A minibinder against a TIGR03067 domain-containing protein from Sneathiella

The target is a TIGR03067 domain-containing protein from Sneathiella, and the starting design is a helical minibinder of 64 residues. None of the binders here has been made or assayed; all structures and binding effects are computed.

Target sequence: MNVLTSPDTQSLQGTWRVETATVQGKTIAPVIGQHLSFNGDHFRIDKDGSQVFGGRYSLSNGSDPLQIDFEQTESDFMSGHWRGIYKVSDEKLTISDNARDTSLPRPTGFSEGENENCILIQYRRVAD

Starting design: MNKKEFEEIKEELGEDNVVYFFKTVGLNSKVSKENRKKGAKKLLGFDPEEIEKLEMLVEYKKSQ

A model of the two together, with the target as the first chain:
Amino acid sequence: MNVLTSPDTQSLQGTWRVETATVQGKTIAPVIGQHLSFNGDHFRIDKDGSQVFGGRYSLSNGSDPLQIDFEQTESDFMSGHWRGIYKVSDEKLTISDNARDTSLPRPTGFSEGENENCILIQYRRVAD
Amino acid sequence: MNKKEFEEIKEELGEDNVVYFFKTVGLNSKVSKENRKKGAKKLLGFDPEEIEKLEMLVEYKKSQ
Repeated sequence: MNVLTSPDTQSLQGTWRVETATVQGKTIAPVIGQHLSFNGDHFRIDKDGSQVFGGRYSLSNGSDPLQIDFEQTESDFMSGHWRGIYKVSDEKLTISDNARDTSLPRPTGFSEGENENCILIQYRRVAD
Repeated sequence: MNKKEFEEIKEELGEDNVVYFFKTVGLNSKVSKENRKKGAKKLLGFDPEEIEKLEMLVEYKKSQ
């Protein structure tokens, strides 16, 4: 029996590896290969085996697109509230967010015109 | 620094690296110069010479 609970918290749990990352269609190579991990209501981002960001996250209910917020507080060089949108399945996660510039509004969709200057990241789940 | 010099240094450091850095840390008014340097090391793996060049690019962009 497969029981999926909204708002997708269970679907997010675990570790995800960046496969693609773009800004206005242009690849941002330094982000490729980073890992995003969710554990309960906490997230962390690792680059080359070291944590570079972390904090708490929350999901919206009922929005279209679905929304994810990161409260980034676990970095020795910056903090901020990142506003994003997401879609998730068992093996794929897509996030677009304003992490690069927290003065930008939340993106309104996943196409380039809808995520102006926000970063668009596609992840694949890392097997446990 | 002029625009030509800016573009030459940007290409030397890697345009993707510079764009990512500017979008995350380098032009963020809430991030100190000291923390921009930490970010460059942590996010890009830059050494001190590369960090100094990156700071030159940041100063150029802020003057525009």

The binder meets the target mainly through its second and third helices. From helix 2, Y20 lies against target I28, P30 and V31, K23 and T24 against target R100, and V25 against target F77. From helix 3, N35, K42 and L43 also gather around F77. K42 forms a salt bridge with target D76, L43 reaches target V52 and F53, and L44 rests on target P30. Each variant makes one swap in the template, meaning the best design so far, which at first is the starting design.

1. K38N replaces a helix 3 lysine that grazes target D76 and F77. Relative to the template, the swap is predicted to weaken the association. The asparagine finds no lasting contact with the target. The longer, positive lysine may offer a loose attraction to D76 that a short, neutral amide cannot.

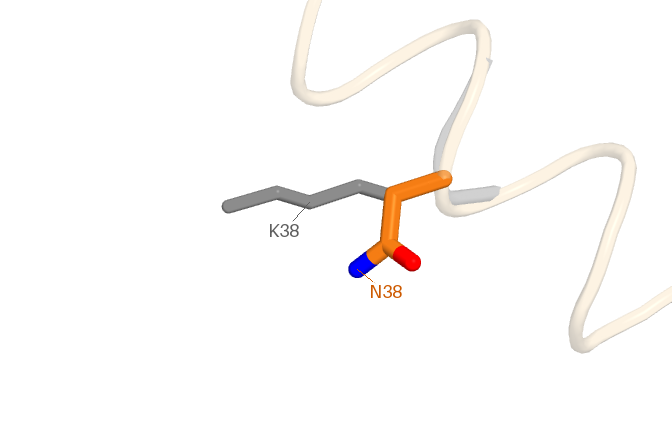
K38N, with the old binder laid onto the new pose, the old side chain gray and the new one orange; target residues, blue in the close-ups, are here too distant to be drawn. These views use one predicted model apiece and draw its polar contacts as dashes; a bond that most other predictions lack is treated as absent in the text.

2. K42E reverses the charge of the helix 3 lysine that pairs with target D76 and leans on target F77. In this variant, the binder's predicted hold is weaker. The glutamate still touches F77 but brings a negative charge close to D76, probably turning an attraction into a repulsion.

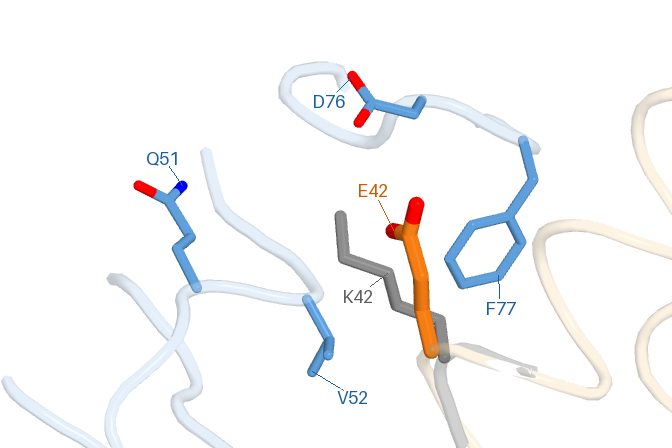
K42E with target Q51, V52, D76 and F77.

3. Y20L puts leucine in place of the helix 2 tyrosine that covers target I28, P30 and V31. The variant is predicted to engage the target far less strongly than the template does. It has no reliable bound position, so its contacts cannot be read. The leucine may be too short to span a patch that the broad ring covers.

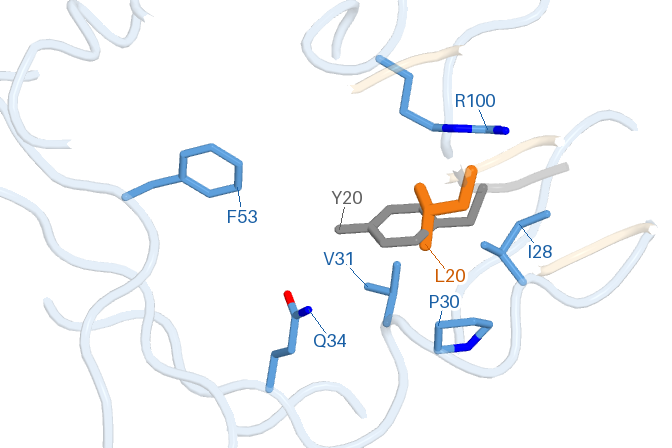
Y20L with target I28, P30, V31, Q34, F53 and R100.

4. V19A trims a helix 2 valine that brushes target I28. Relative to the template, this makes the design a poorer predicted binder. The alanine keeps no regular contact with the target, which suggests that even light hydrophobic contact beside I28 is useful.

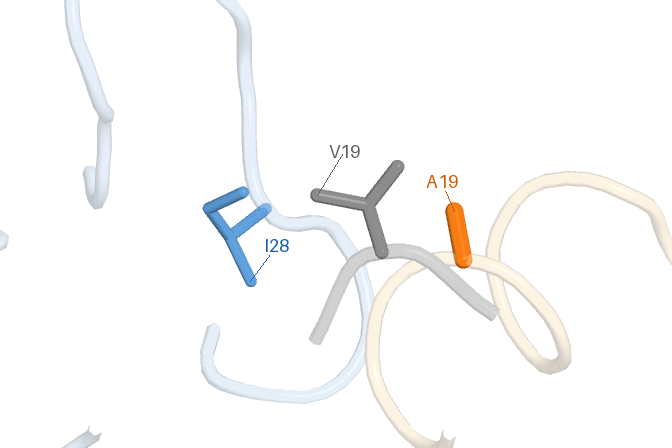
V19A with target I28.

5. D16E lengthens a helix 2 aspartate that skims target T27, I28, A29 and P30. Our model suggests that the swap hinders recognition of the target. The glutamate settles against A29 and keeps the negative charge, so the contacts do not explain the loss.

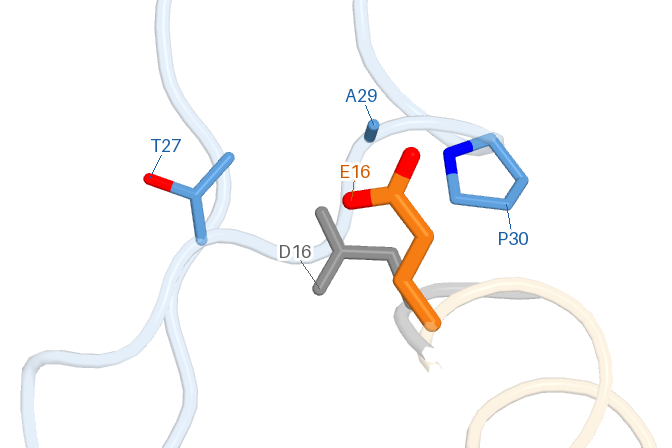
D16E with target T27, A29 and P30.

6. L44D places an acid where a helix 3 leucine rests on target P30. Relative to the template, the swap weakens the modelled association. The aspartate only grazes target P30 and K47. Elsewhere, binder L43 gains a backbone hydrogen bond to K47, and the charge of binder K23 is no longer close to that of target R100. The loss of nonpolar cover on the proline ring probably outweighs these changes.

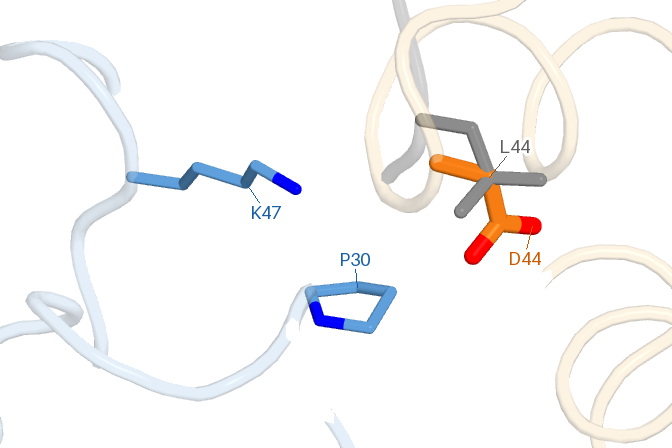
L44D with target P30 and K47.

7. E15Q neutralizes a helix 2 glutamate that has no persistent contact with the target. In this variant, the binder's computed hold is weaker. The glutamine makes no lasting contact either, leaving the result without a direct structural explanation.

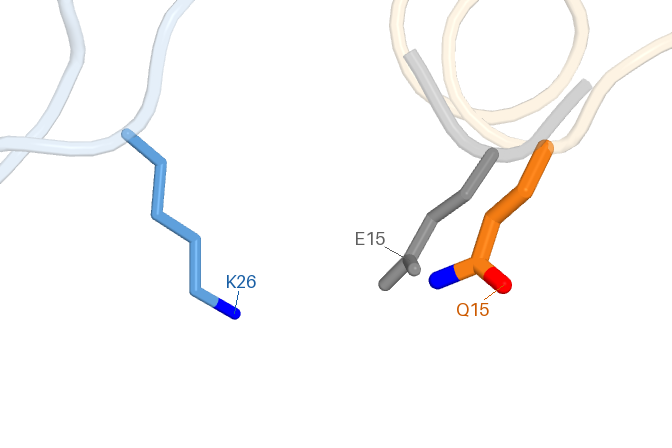
E15Q with target K26.

8. D16L exchanges the aspartate beside target T27 to P30 for a hydrophobic side chain. The variant is expected to engage the target less strongly than the template does. The leucine lies against target K26 and I28, and the interface rearranges. Binder Y20 leaves target P30 and meets target R100, while binder N17 takes up P30. Binder K23 touches target D101, its charge no longer near R100, and binder L43 loses target V52. The leucine's new contacts may come at the cost of a better seating for both helices.

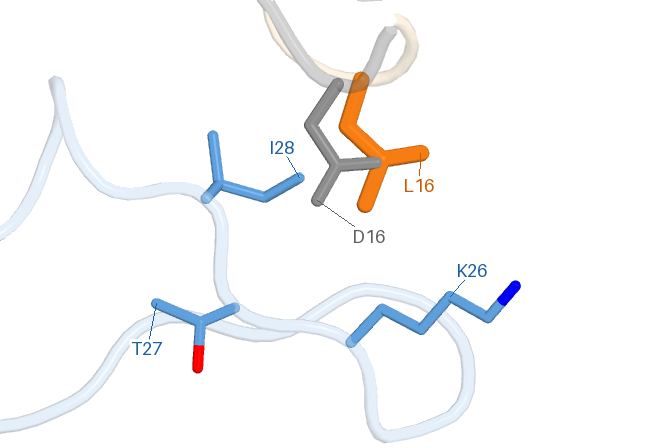
D16L, with the old binder laid onto the new pose, beside target K26, T27 and I28.

9. G39E adds a charged side chain where a helix 3 glycine lightly touches target F77. Relative to the template, this makes the design a far poorer predicted binder. No dependable arrangement of the complex emerges. Glycine probably leaves room for the F77 ring, which a glutamate would crowd.

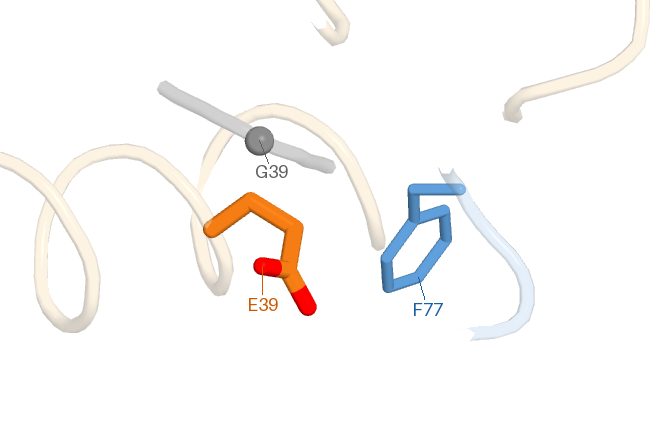
G39E with target F77.

10. D16F sets an aromatic ring in place of the aspartate that skims target T27 to P30. Our model suggests that the swap severely hinders recognition. The binder can no longer be placed on the target with any certainty. Glutamate, leucine and phenylalanine are all larger than aspartate and all fare worse, so space at this position may be limited.

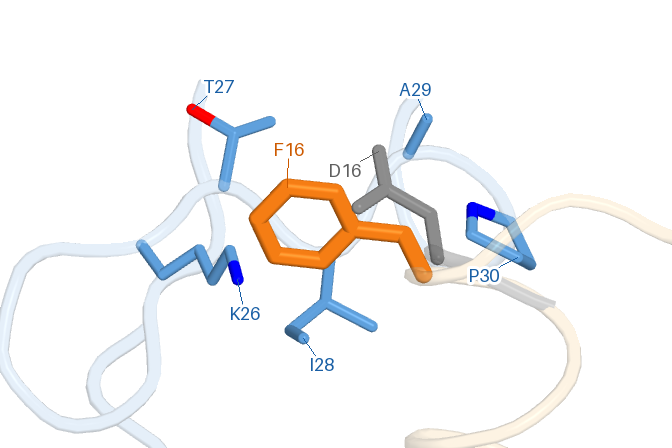
D16F, laid onto the earlier design's pose, with target K26, T27, I28, A29 and P30.

11. Y20K substitutes lysine for the tyrosine on target I28, P30 and V31. Relative to the template, the swap is predicted to weaken the association greatly. As with leucine here, the bound position is unresolved. A flexible, charged chain is a poor match for a nonpolar patch, and the two results together suggest a need for the tyrosine's large, flat ring.

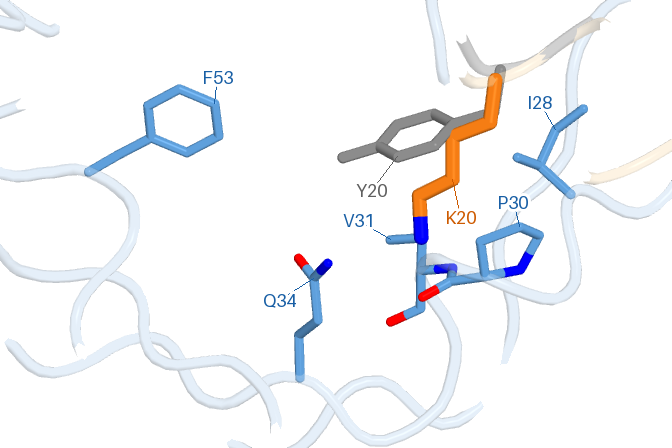
Y20K, laid onto the earlier design's pose, with target I28, P30, V31, Q34 and F53.

12. K23E reverses the charge of the helix 2 lysine that lies against target R100, itself positive. In this variant, the binder's predicted hold is stronger. The glutamate forms a salt bridge with R100. Binder D16 now rests on target P30, and binder Y20 gains a hydrogen bond to target Q34 and contact with target K47, although binder K42 loses its salt bridge with target D76. Replacing repulsion with attraction is the likely cause of the gain. K23E is carried forward in the new template.

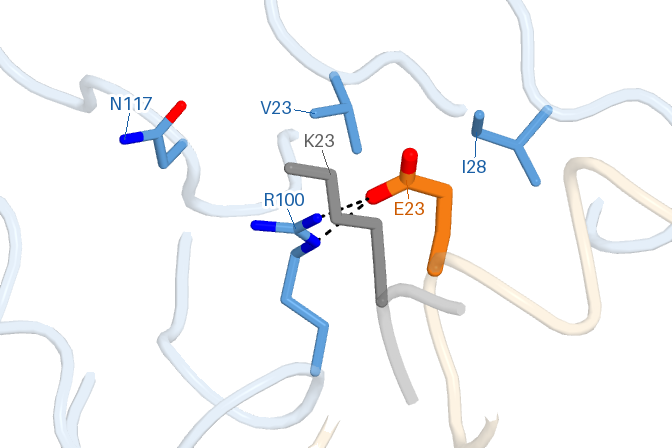
K23E with target V23, I28, R100 and N117.

13. E15D shortens the helix 2 glutamate that makes no regular contact with the target. The variant is predicted to engage the target less strongly than the K23E template does. The aspartate also lacks a steady partner, so contacts again give no explanation. Since this swap keeps the charge and E15Q keeps the length, both properties may matter.

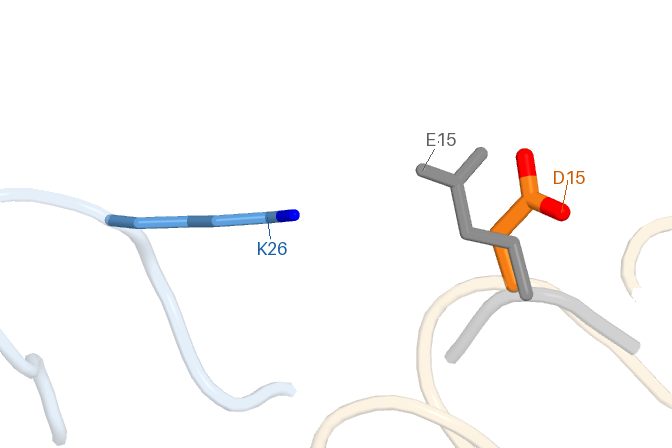
E15D with target K26.

14. G26A adds a methyl group to a helix 2 glycine that has no lasting contact with the target. Relative to the template, this makes the design a far better predicted binder. The alanine has no steady target partner either, but binder T24 gains contact with target F53, while binder V25 leaves target F77. Alanine favors a helix much more than glycine does, so it may act indirectly, steadying helix 2 or adjusting how it sits. The template now carries K23E+G26A.

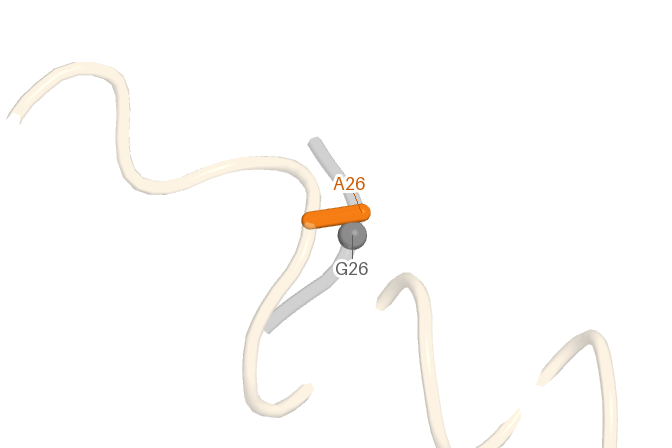
G26A, with no target residue near enough to be drawn.

15. V31F enlarges a binder loop valine that rests on target M78. Our model suggests that the swap greatly hinders recognition. The phenylalanine still meets M78, and binder K38 closes on target D76 and F77. Across the interface, however, binder D16 loses target P30, and binder Y20 loses both its hydrogen bond to target Q34 and its contact with target K47. The bulkier ring may tilt the binder away from these partners.

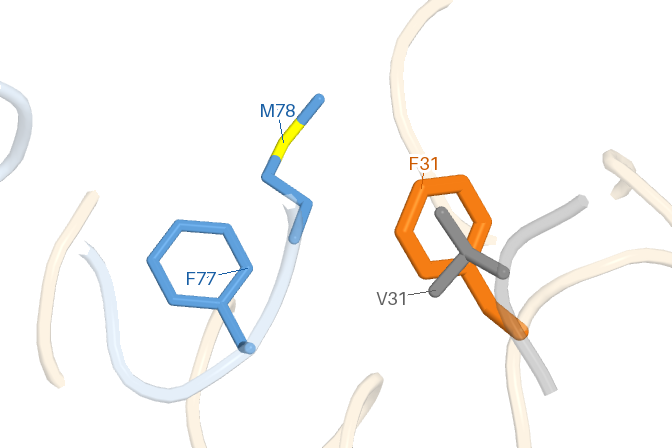
Binder swap V31F with target F77 and M78.

16. E23Y puts tyrosine in place of the glutamate paired with target R100. Relative to the template, the swap sharply weakens the predicted association. The ring lies against R100 but cannot form a salt bridge. Target K47 also loses its contact with binder Y20 and its hydrogen bond to the backbone of binder L43. With lysine and tyrosine both inferior to glutamate, this position appears to need a negative charge more than contact alone.

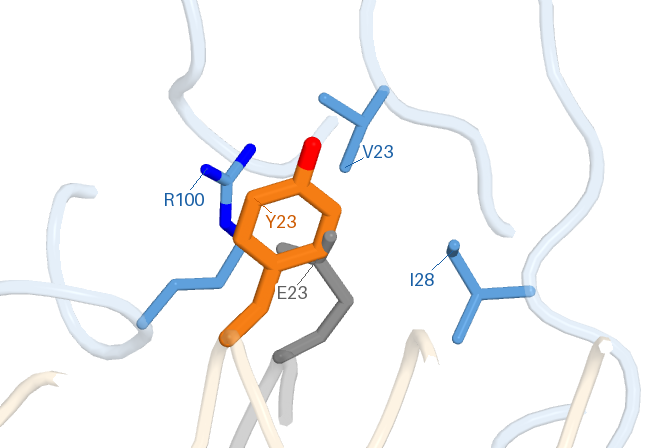
E23Y with target V23, I28 and R100.

The best design overall is K23E+G26A. It is predicted to bind far better than the starting design, and its interface is modelled with confidence.

Final design: MNKKEFEEIKEELGEDNVVYFFETVALNSKVSKENRKKGAKKLLGFDPEEIEKLEMLVEYKKSQ

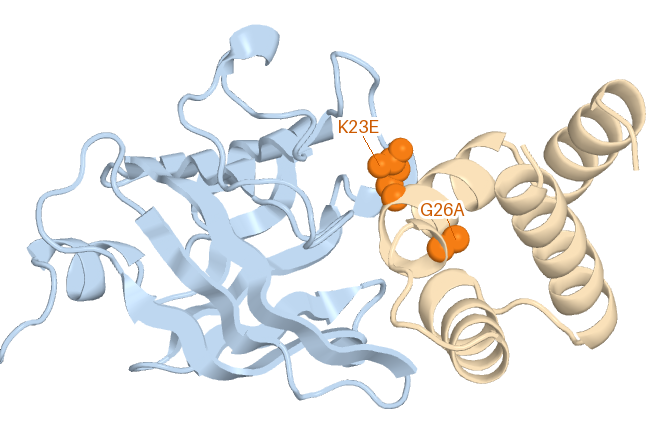
The whole final complex, with the target pale blue, the binder pale orange and the side chains changed by K23E+G26A as orange spheres.

For this target, the predictions favor a binder that covers two nonpolar patches and answers the charge of R100. On the first patch, a tyrosine at binder position 20 spans target I28, P30 and V31, touches target K47 and hydrogen bonds to target Q34, while a compact aspartate at 16 fits against target A29 and P30. On the second, binder L43 covers target V52, F53 and F77, supported by binder T24 on F53, binder N35 on F77 and binder V31 on target M78. Binder position 23 is best served by glutamate, opposite R100. Lysine is preferred to glutamate at binder position 42, where in the final design it lies on V52 and F77 and hydrogen bonds to target S50 and the backbone of target Q51.

Around these contacts, the predictions favor a binder with alanine at 26 and glycine at 39, and with E15, V19, K38 and L44 retained. They disfavor losing the ring at 20, adding bulk at 16 or 31, putting an acid at 39, 42 or 44, and facing target R100 with lysine or tyrosine at 23.